Substitutions in a helical minibinder against an Acidobacteriota STAS domain

The starting design is a 67-residue minibinder whose two helices and connecting loop lie against a largely helical face of a STAS domain-containing protein from Acidobacteriota. All structures and binding outcomes described here are computational predictions, and none has been measured.

Target sequence: MFSVNCEKSGDVAVVKCAGRIVRGEAVYTLKSTVSAQGSARIIVLDLSDVESLDGGGLGTLVLLHRWARDNGIQLKLVNPSPLVYEMLERTRLNHVFDISTIHDVLNVLGTDQSEWKNSREWKCALGW

Starting design: NEYEGMTKREQLEVMKEKYAFYINLKIDLLNFGEDEGGVPESIMNLIKDKLIETIESYKEVKKLLAQ

Folding the sequences together gives this model.
């Protein structure tokens, strides 16, 4: 099962994924959702509920990274699970992506990070 | 610690399964890159080099398990 939800605040789009990012409907939906955010300055891809990826999922993230760079958009991968992070490391893709915590995203938005202690506060900081 | 409480043979079995998983993941990613295009050639080449390294590691673990 895969789902994606997109929320915007100003020039930042947060795309929250859940489930498995694998070839087929999941990859198609993810590509469609992220590419629709072409007017954003920053796209935050929230991976906190992503269970796994396959090679199609990983490859799609590379294509989205390239697309974002070509359009002057900052794509940030946020809070990958230990398994997803290991997948990125073992494929050396951890060096390709900007992989951040929600704390680091709040820094980019100019929010005082010393006041944030849990994952739900990122929605408040982003106006969501 | 991932290996805490395991015998050496059990550790090697876990390593073997992990190497097999990442061999398959890298092949799947390489197939995606060939089918779709757009993945930079430098990334494709790095994945190919790392695939070879992982296959060699997998073979070494299998050799140790056969002892």
């Amino acid at each position: 099962m895969f789902s994606v939800n997109c929320e915007k605040s100003g020039d930042v789009a947060v795309v929250k994924c859940a489930g498995r990012i694998v070839r087929g409907e999941a990859v198609y939906t993810l590509k469609s959702t992220v590419s629709a955010q072409g007017s954003a300055r920053i796209i935050v891809l929230d991976l906190s509920d992503v269970e796994s990826l396959d090679g199609g999922g990983l490859g799609t993230l590379v294509l989205l990274h390239r697309w974002a760079r070509d359009n002057g958009i900052q794509l940030k991968l946020v809070n990958p699970s230990p398994l997803v992070y290991e997948m990125l490391e073992r494929t050396r893709l951890n060096h390709v992506f900007d992989i951040s915590t929600i704390h680091d995203v709040l820094n980019v938005l100019g929010t005082d990070q010393s006041e944030w202690k849990n994952s739900r506060e990122w929605k408040c900081a982003l106006g969501w | 610690n991932e290996y805490e409480g395991m015998t050496k043979r059990e550790q090697l079995e876990v390593m073997k399964e992990k190497y097999a998983f990442y061999i398959n993941l890298k092949i799947d990613l390489l197939n995606f890159g060939e089918d779709e295009g757009g993945v930079p050639e430098s990334i494709m080449n790095l994945i190919k080099d790392k695939l070879i390294e992982t296959i060699e590691s997998y073979k070494e673990v299998k050799k140790l398990l056969a002892q």

Helix 1 makes most of the contacts. Binder F21, Y22, L25 and L29 cover target L58, M87 and T91, while binder K18 and Y22 make polar contacts with target E86. Binder F32 lies over target G56 and G59. The loop meets target V62, L63 and R66, and helix 2 runs past target V96 and R92. Each mutant is compared with its parent, the best design up to that point.

(1) Predicted binding after I43V remains comparable. In helix 2, I43 packs against target V96, whereas valine, one carbon shorter, only grazes target L93 and V96. That packing seems to contribute little, and the parent is kept.

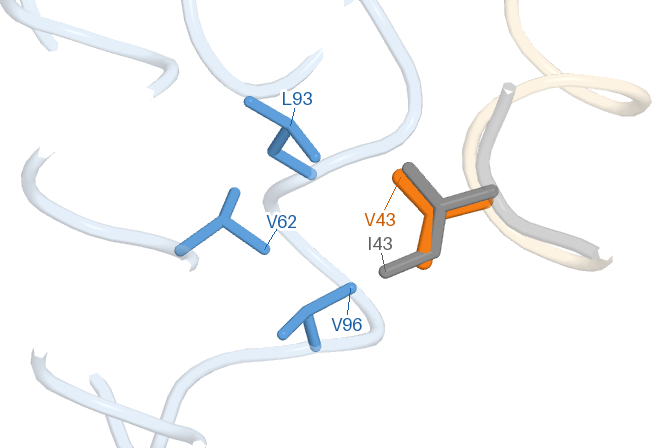
I43V beside target V62, L93 and V96, with the old side chain in gray, the new one in orange and target residues in blue. These views use one predicted model apiece and draw its polar contacts as dashes; a bond that most other predictions lack is treated as absent in the text.

(2) Should the binder carry K50A, its affinity is predicted to rise sharply. K50 in helix 2 packs against target R92, bringing two positive charges together. Alanine keeps the contact without the charge, and binder E53 gains a salt bridge to R92, although binder L46 loses touch with it. Relief of repulsion probably explains the gain in this setting. K50A is carried forward.

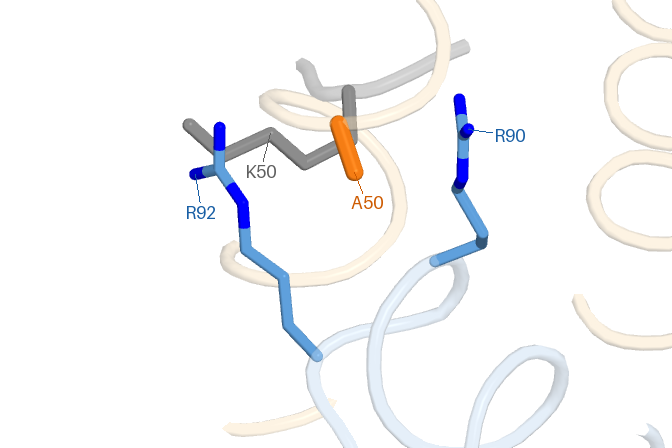
K50A with target R90 and R92.

(3) The binder bearing K26Y and F32H is predicted to underperform the parent by a wide margin. Y26 keeps the lysine's hydrogen bond to the backbone of target R90. H32 still covers target G56 and G59 but no longer reaches L63, and binder G38 loses its hydrogen bond to target R66. The smaller, more polar ring may suit this surface poorly, though either substitution could be responsible.

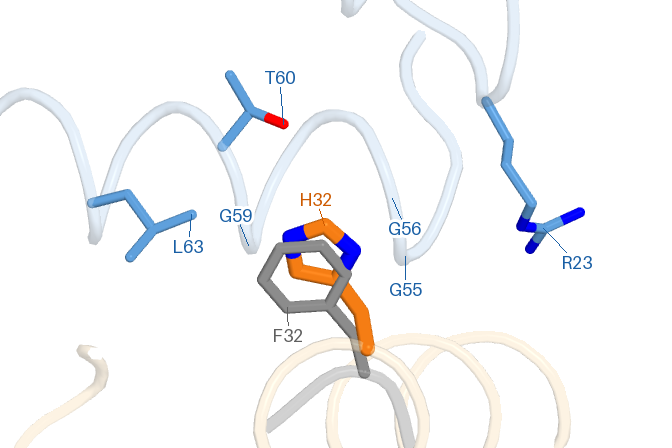
F32H with target R23, G55, G56, G59, T60 and L63.

(4) Provided Y19F and I47Y are both present, the binder's modelled hold loosens greatly. Position 19 gives up a faint contact with target R90. Y47 packs on target L93, which isoleucine only brushed, while binder V39 loses target V62. The bulky ring may displace the neighbouring loop, but these modest changes do not clearly account for so large a loss.

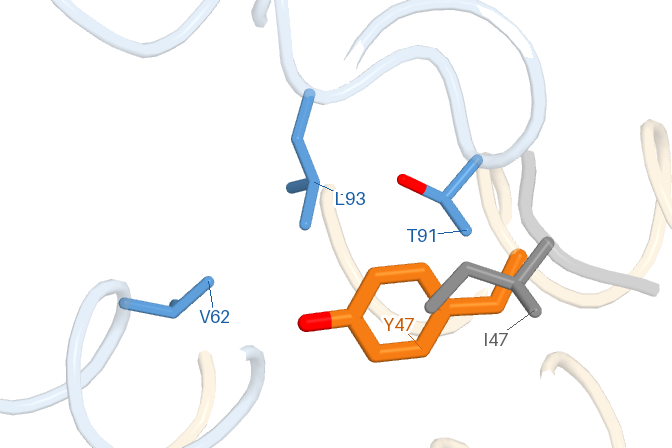
I47Y with target V62, T91 and L93.

(5) Grafting K26R and P40Y onto the parent severely weakens its predicted grip. In the parent, K26 bonds to the backbone of target R90, and loop residue P40 sits at the margin of target V62 and R66. The mutant cannot be placed reliably, so its contacts are unknown. A larger cation near R90 and the loss of a loop-stiffening proline are both possible causes.

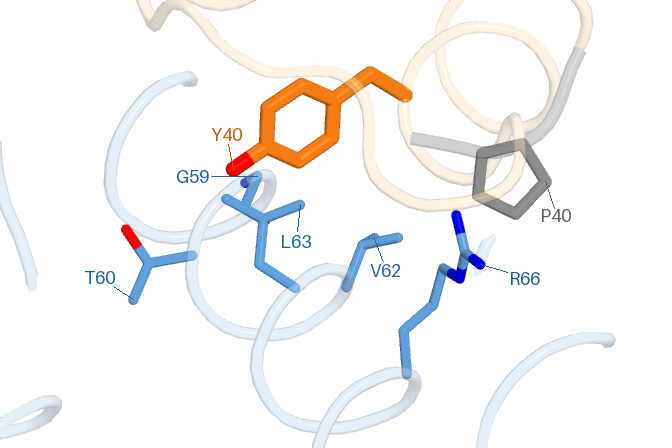
P40Y overlaid on the parent's pose, with target G59, T60, V62, L63 and R66.

(6) With K18F and L25I, predicted engagement with the target likely fades. F18 packs on target R90 but forfeits the lysine's salt bridge to target E86. L25 touches target D54, L58, M87 and T91, of which isoleucine, branched closer to the backbone, retains only M87. Either loss could explain the decline, and the parent stands.

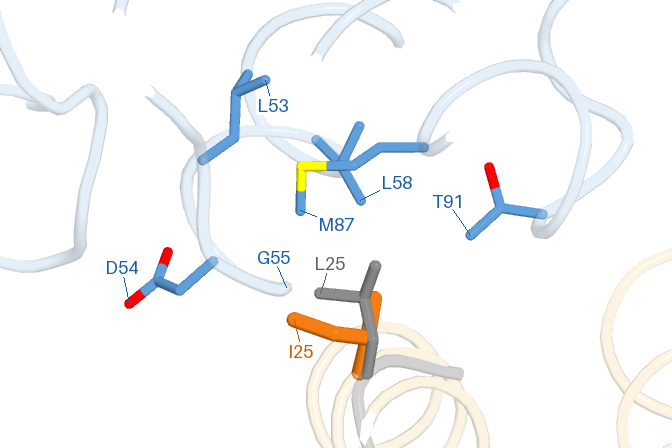
L25I with target L53, D54, G55, L58, M87 and T91.

(7) Computed binding after L29K and F32M deteriorates greatly, and no dependable binding mode emerges. The parent's L29 rests on target G55, L58 and T91, and its F32 on target G56, G59 and L63. Lysine would bring a charge into a mostly nonpolar patch, and methionine would replace a flat ring with a flexible chain. Both are plausible liabilities.

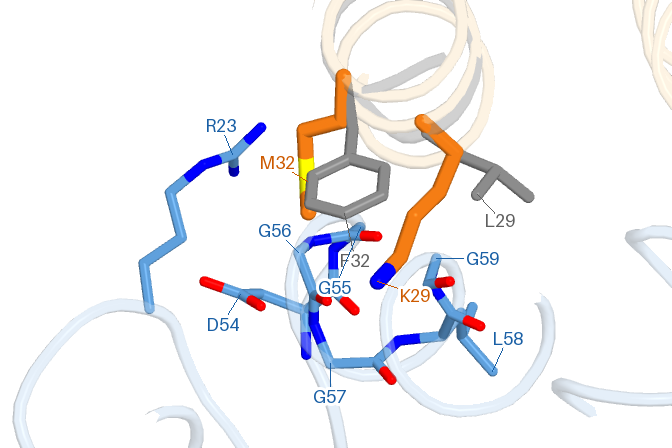
L29K and F32M overlaid on the parent's pose, with target R23 and D54 through G59.

(8) Should the binder carry Y19N and I43T, its affinity is expected to rise. Y19 merely skims target R90, whereas the compact amide of N19 hydrogen-bonds to it. T43 trades packing on target V96 for light contact with V62, L93 and V96, and binder I47 settles against L93. The new hydrogen bond is a reasonable explanation, although neither substitution is tested alone. Both are carried forward.

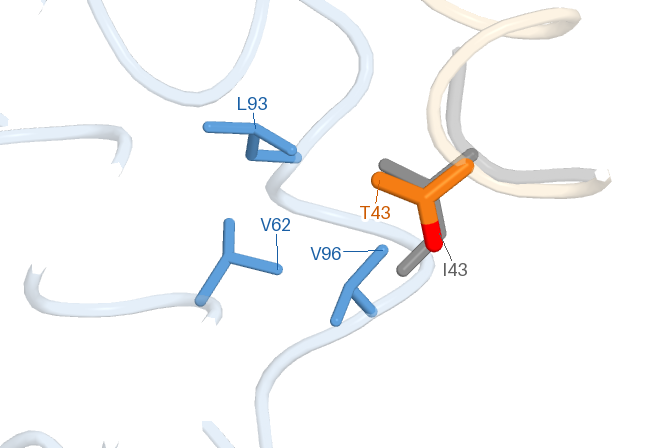
I43T with target V62, L93 and V96.

(9) The binder bearing G33L is predicted to perform like the parent. Glycine makes no lasting contact from this helix 1 position, while leucine packs on target G59 and V62. Target L63 gains binder E36 but loses binder V39. The added packing brings no evident benefit, and G33 stays.

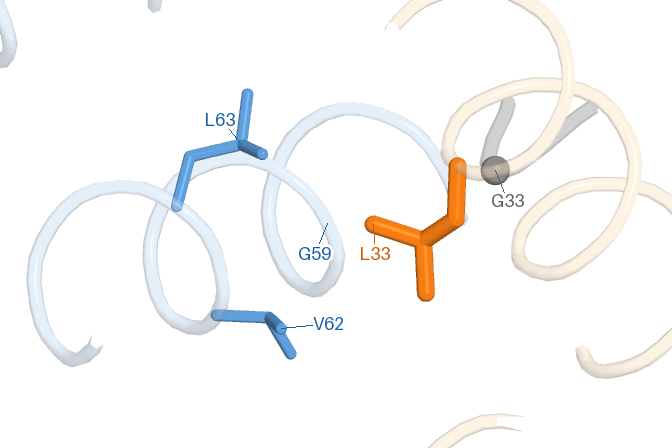
G33L with target G59, V62 and L63.

(10) Provided F32Y and P40E are present, the modelled hold stays much the same. Y32 remains over target G56 and G59, exchanges L63 for R23, and uses its hydroxyl to hydrogen-bond to target K31 and T60. E40 keeps the proline's contact with target R66 and adds a salt bridge to target R69. The contacts do not explain the lack of gain, and neither substitution is adopted here.

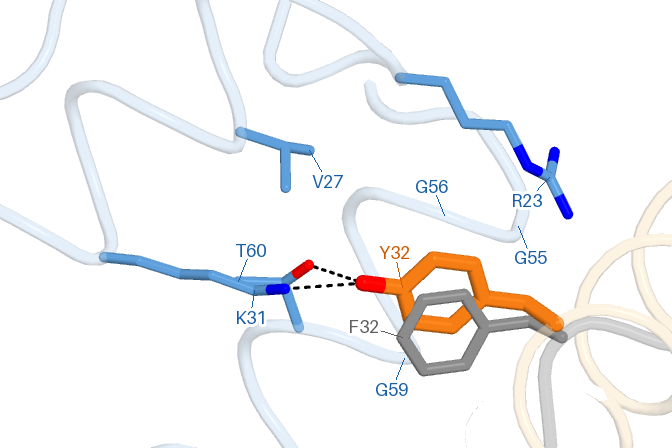
F32Y with target R23, V27, K31, G55, G56, G59 and T60.

(11) Grafting F32Y and G33L onto the parent leaves its predicted grip essentially unchanged. Y32 again bonds to target K31 and T60, this time keeping L63. L33 covers target G59, V62 and L63, while binder V39 loses L63. The new side chains may partly take over packing that the loop already supplied.

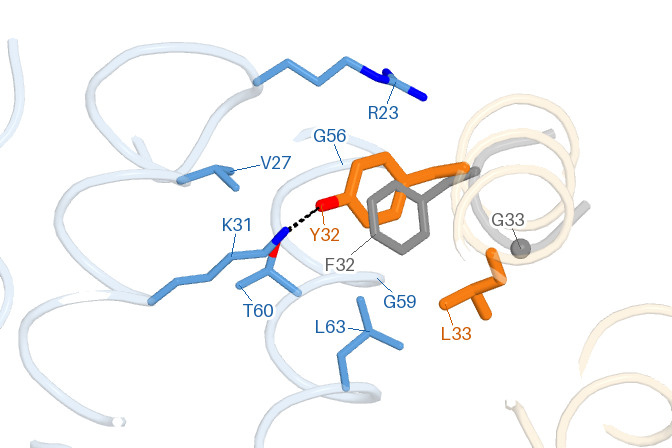
F32Y and G33L with target R23, V27, K31, G56, G59, T60 and L63.

(12) With G33L and E41K, computed engagement likely remains steady. L33 again meets target G59 and V62, and binder V39 again loses target L63. Position 41 in helix 2 has no stable target contact as either glutamate or lysine, which probably explains why the charge reversal is tolerated. The parent is retained.

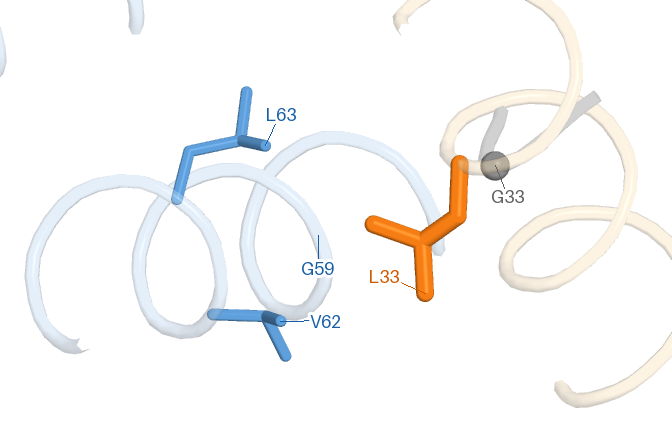
G33L with target G59, V62 and L63.

(13) Predicted binding after K26D and L29N deteriorates sharply, leaving no trustworthy model of the complex. Aspartate might complement target R90 better than lysine does, but asparagine puts a polar amide where leucine packed on target G55, L58 and T91. Together with mutant 7, this suggests that position 29 needs a hydrophobic side chain, though both mutants carry a second substitution.

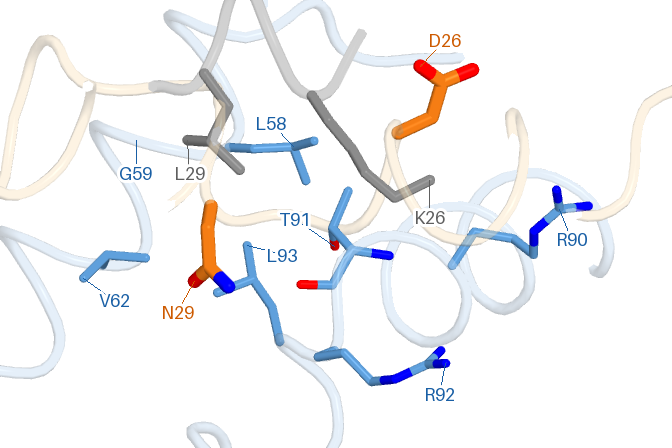
L29N and K26D overlaid on the parent's pose, with target L58, G59, V62 and R90 through L93.

(14) Should the binder carry D35E and T43I, its affinity is predicted to hold steady. The longer E35 forms a salt bridge with target R23 that D35 lacks in this parent. I43 regains target V96, while binder I47 loses target L93. The parent is kept, and the result hints that N19 matters more than T43 in mutant 8.

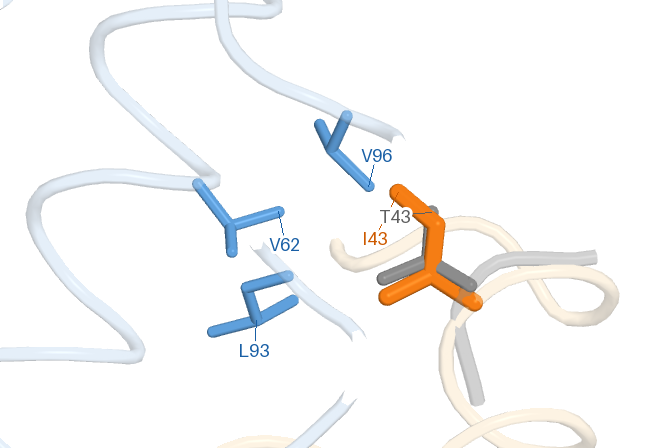
T43I with target V62, L93 and V96.

(15) The binder bearing P40G and E53D is expected to perform like the parent. Glycine gives up most of the proline's contact with target R66, and the shorter D53 preserves the salt bridge to target R92. Either acid appears to serve at position 53, and proline seems dispensable at 40. Neither substitution is retained.

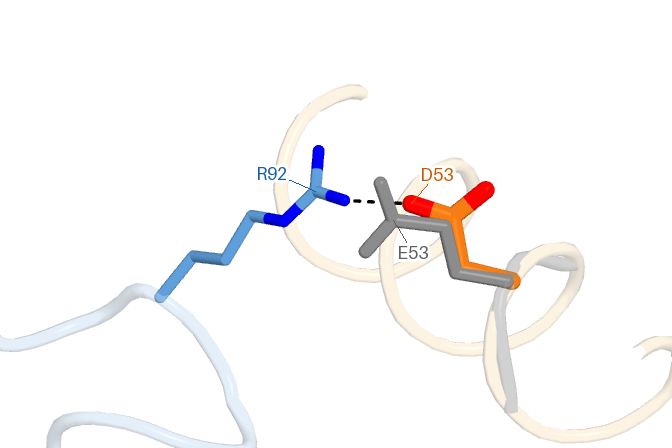
E53D with target R92.

(16) Provided K26I and F32Y are present, the predicted hold tightens. I26 only lightly touches target R90 and T91, sacrificing the hydrogen bond to the R90 backbone but removing a positive charge beside that arginine. Y32 bonds to target K31 and T60. Helix 2 also gains packing, with binder T43, D49 and A50 on target V62, R92 and T91, respectively. Since F32Y brings no predicted gain in mutants 10 and 11, K26I or the combination is the likelier cause. Both are carried forward.

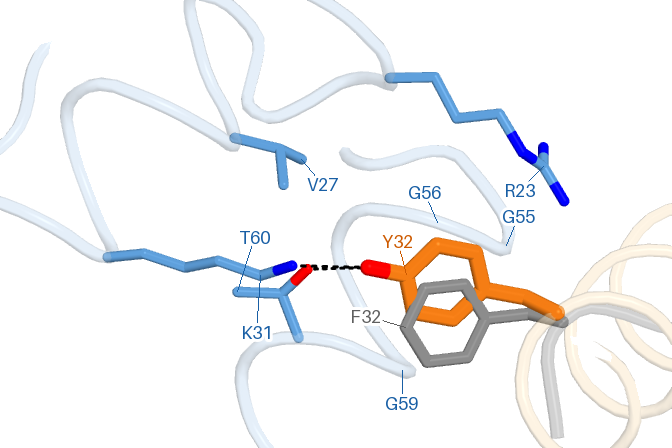
F32Y with target R23, V27, K31, G55, G56, G59 and T60.

(17) Grafting Y32F and A50K onto the parent leaves its modelled grip about the same. F32 loses the hydrogen bonds to target K31 and T60 but recovers L63. K50 packs along target R90, T91 and R92, close to both positive charges. Given mutant 2, the cost of this lysine appears to depend on context, and it may be easier to accommodate once binder K26 is gone. The parent stands.

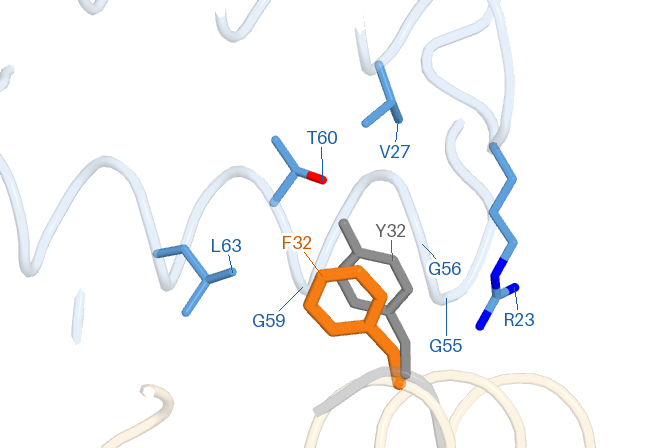
Y32F with target R23, V27, G55, G56, G59, T60 and L63.

(18) With D35E and D49N, predicted engagement likely remains steady. E35 again pairs with target R23, while neutral N49 loses the aspartate's packing and salt bridge with target R92. The two changes may cancel, or both ion pairs may matter little. Neither substitution is adopted.

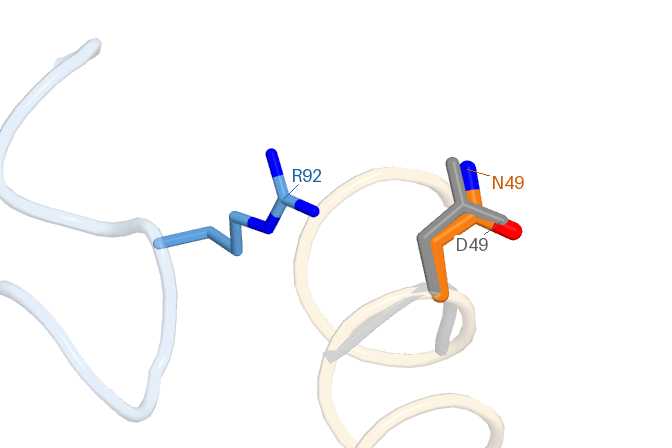
D49N with target R92.

(19) Computed binding after I52K remains comparable. Neither isoleucine nor lysine makes a persistent target contact from this helix 2 position, so the added charge probably lies outside the interface. The parent is kept.

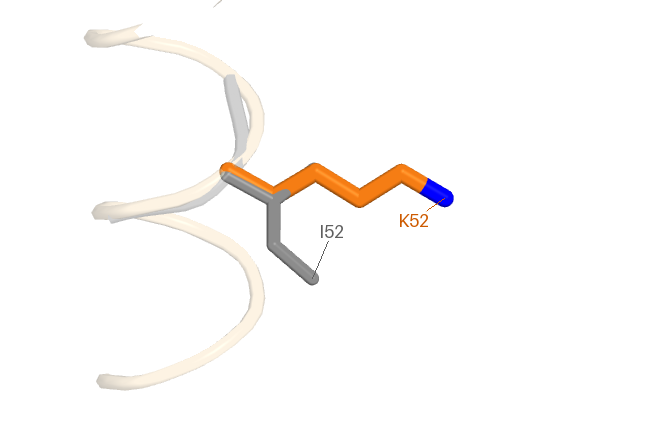
I52K, with no target residue near enough to be drawn.

The best design overall is mutant 16, which carries Y19N, K26I, F32Y, I43T and K50A. Its interface is modelled with confidence, and it is predicted to bind far better than the starting design.

Final design: NEYEGMTKREQLEVMKEKNAFYINLIIDLLNYGEDEGGVPESTMNLIKDALIETIESYKEVKKLLAQ

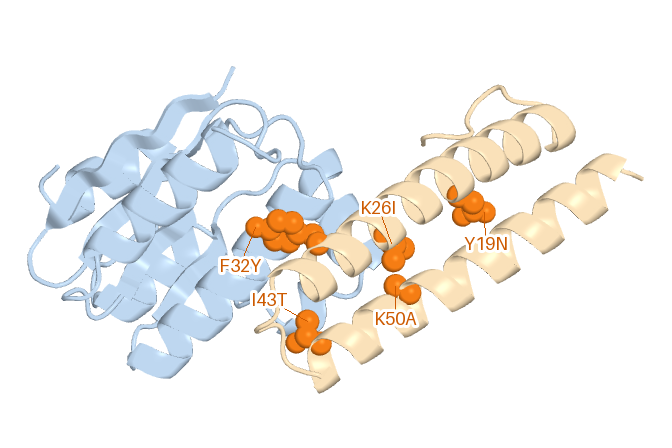
The final complex, with the target in pale blue, the binder in pale orange and side chains that differ from the start as orange spheres.

For this target, the predictions favor a hydrophobic stripe along binder helix 1: F21 and Y22 on target M87, and leucines at 25 and 29 on target L58. At binder position 32, they accept phenylalanine or tyrosine, whose flat rings can lie over target G56 and G59. Around this core, the favored design pairs binder K18 and Y22 with target E86, and binder N19 with target R90.

Near target R90 and R92, the predictions favor uncharged aliphatic residues at binder positions 26 and 50, with an acid at 53 to meet R92. Lysines at both 26 and 50 are best avoided, although one is tolerated. Polar residues at 29, isoleucine at 25, histidine or methionine at 32 and tyrosine at 40 or 47 also warrant caution, though each is seen only alongside another substitution. Binder positions 41, 43 and 52 appear permissive, and extra packing at 33 or peripheral salt bridges from 35 and 40 bring no predicted gain.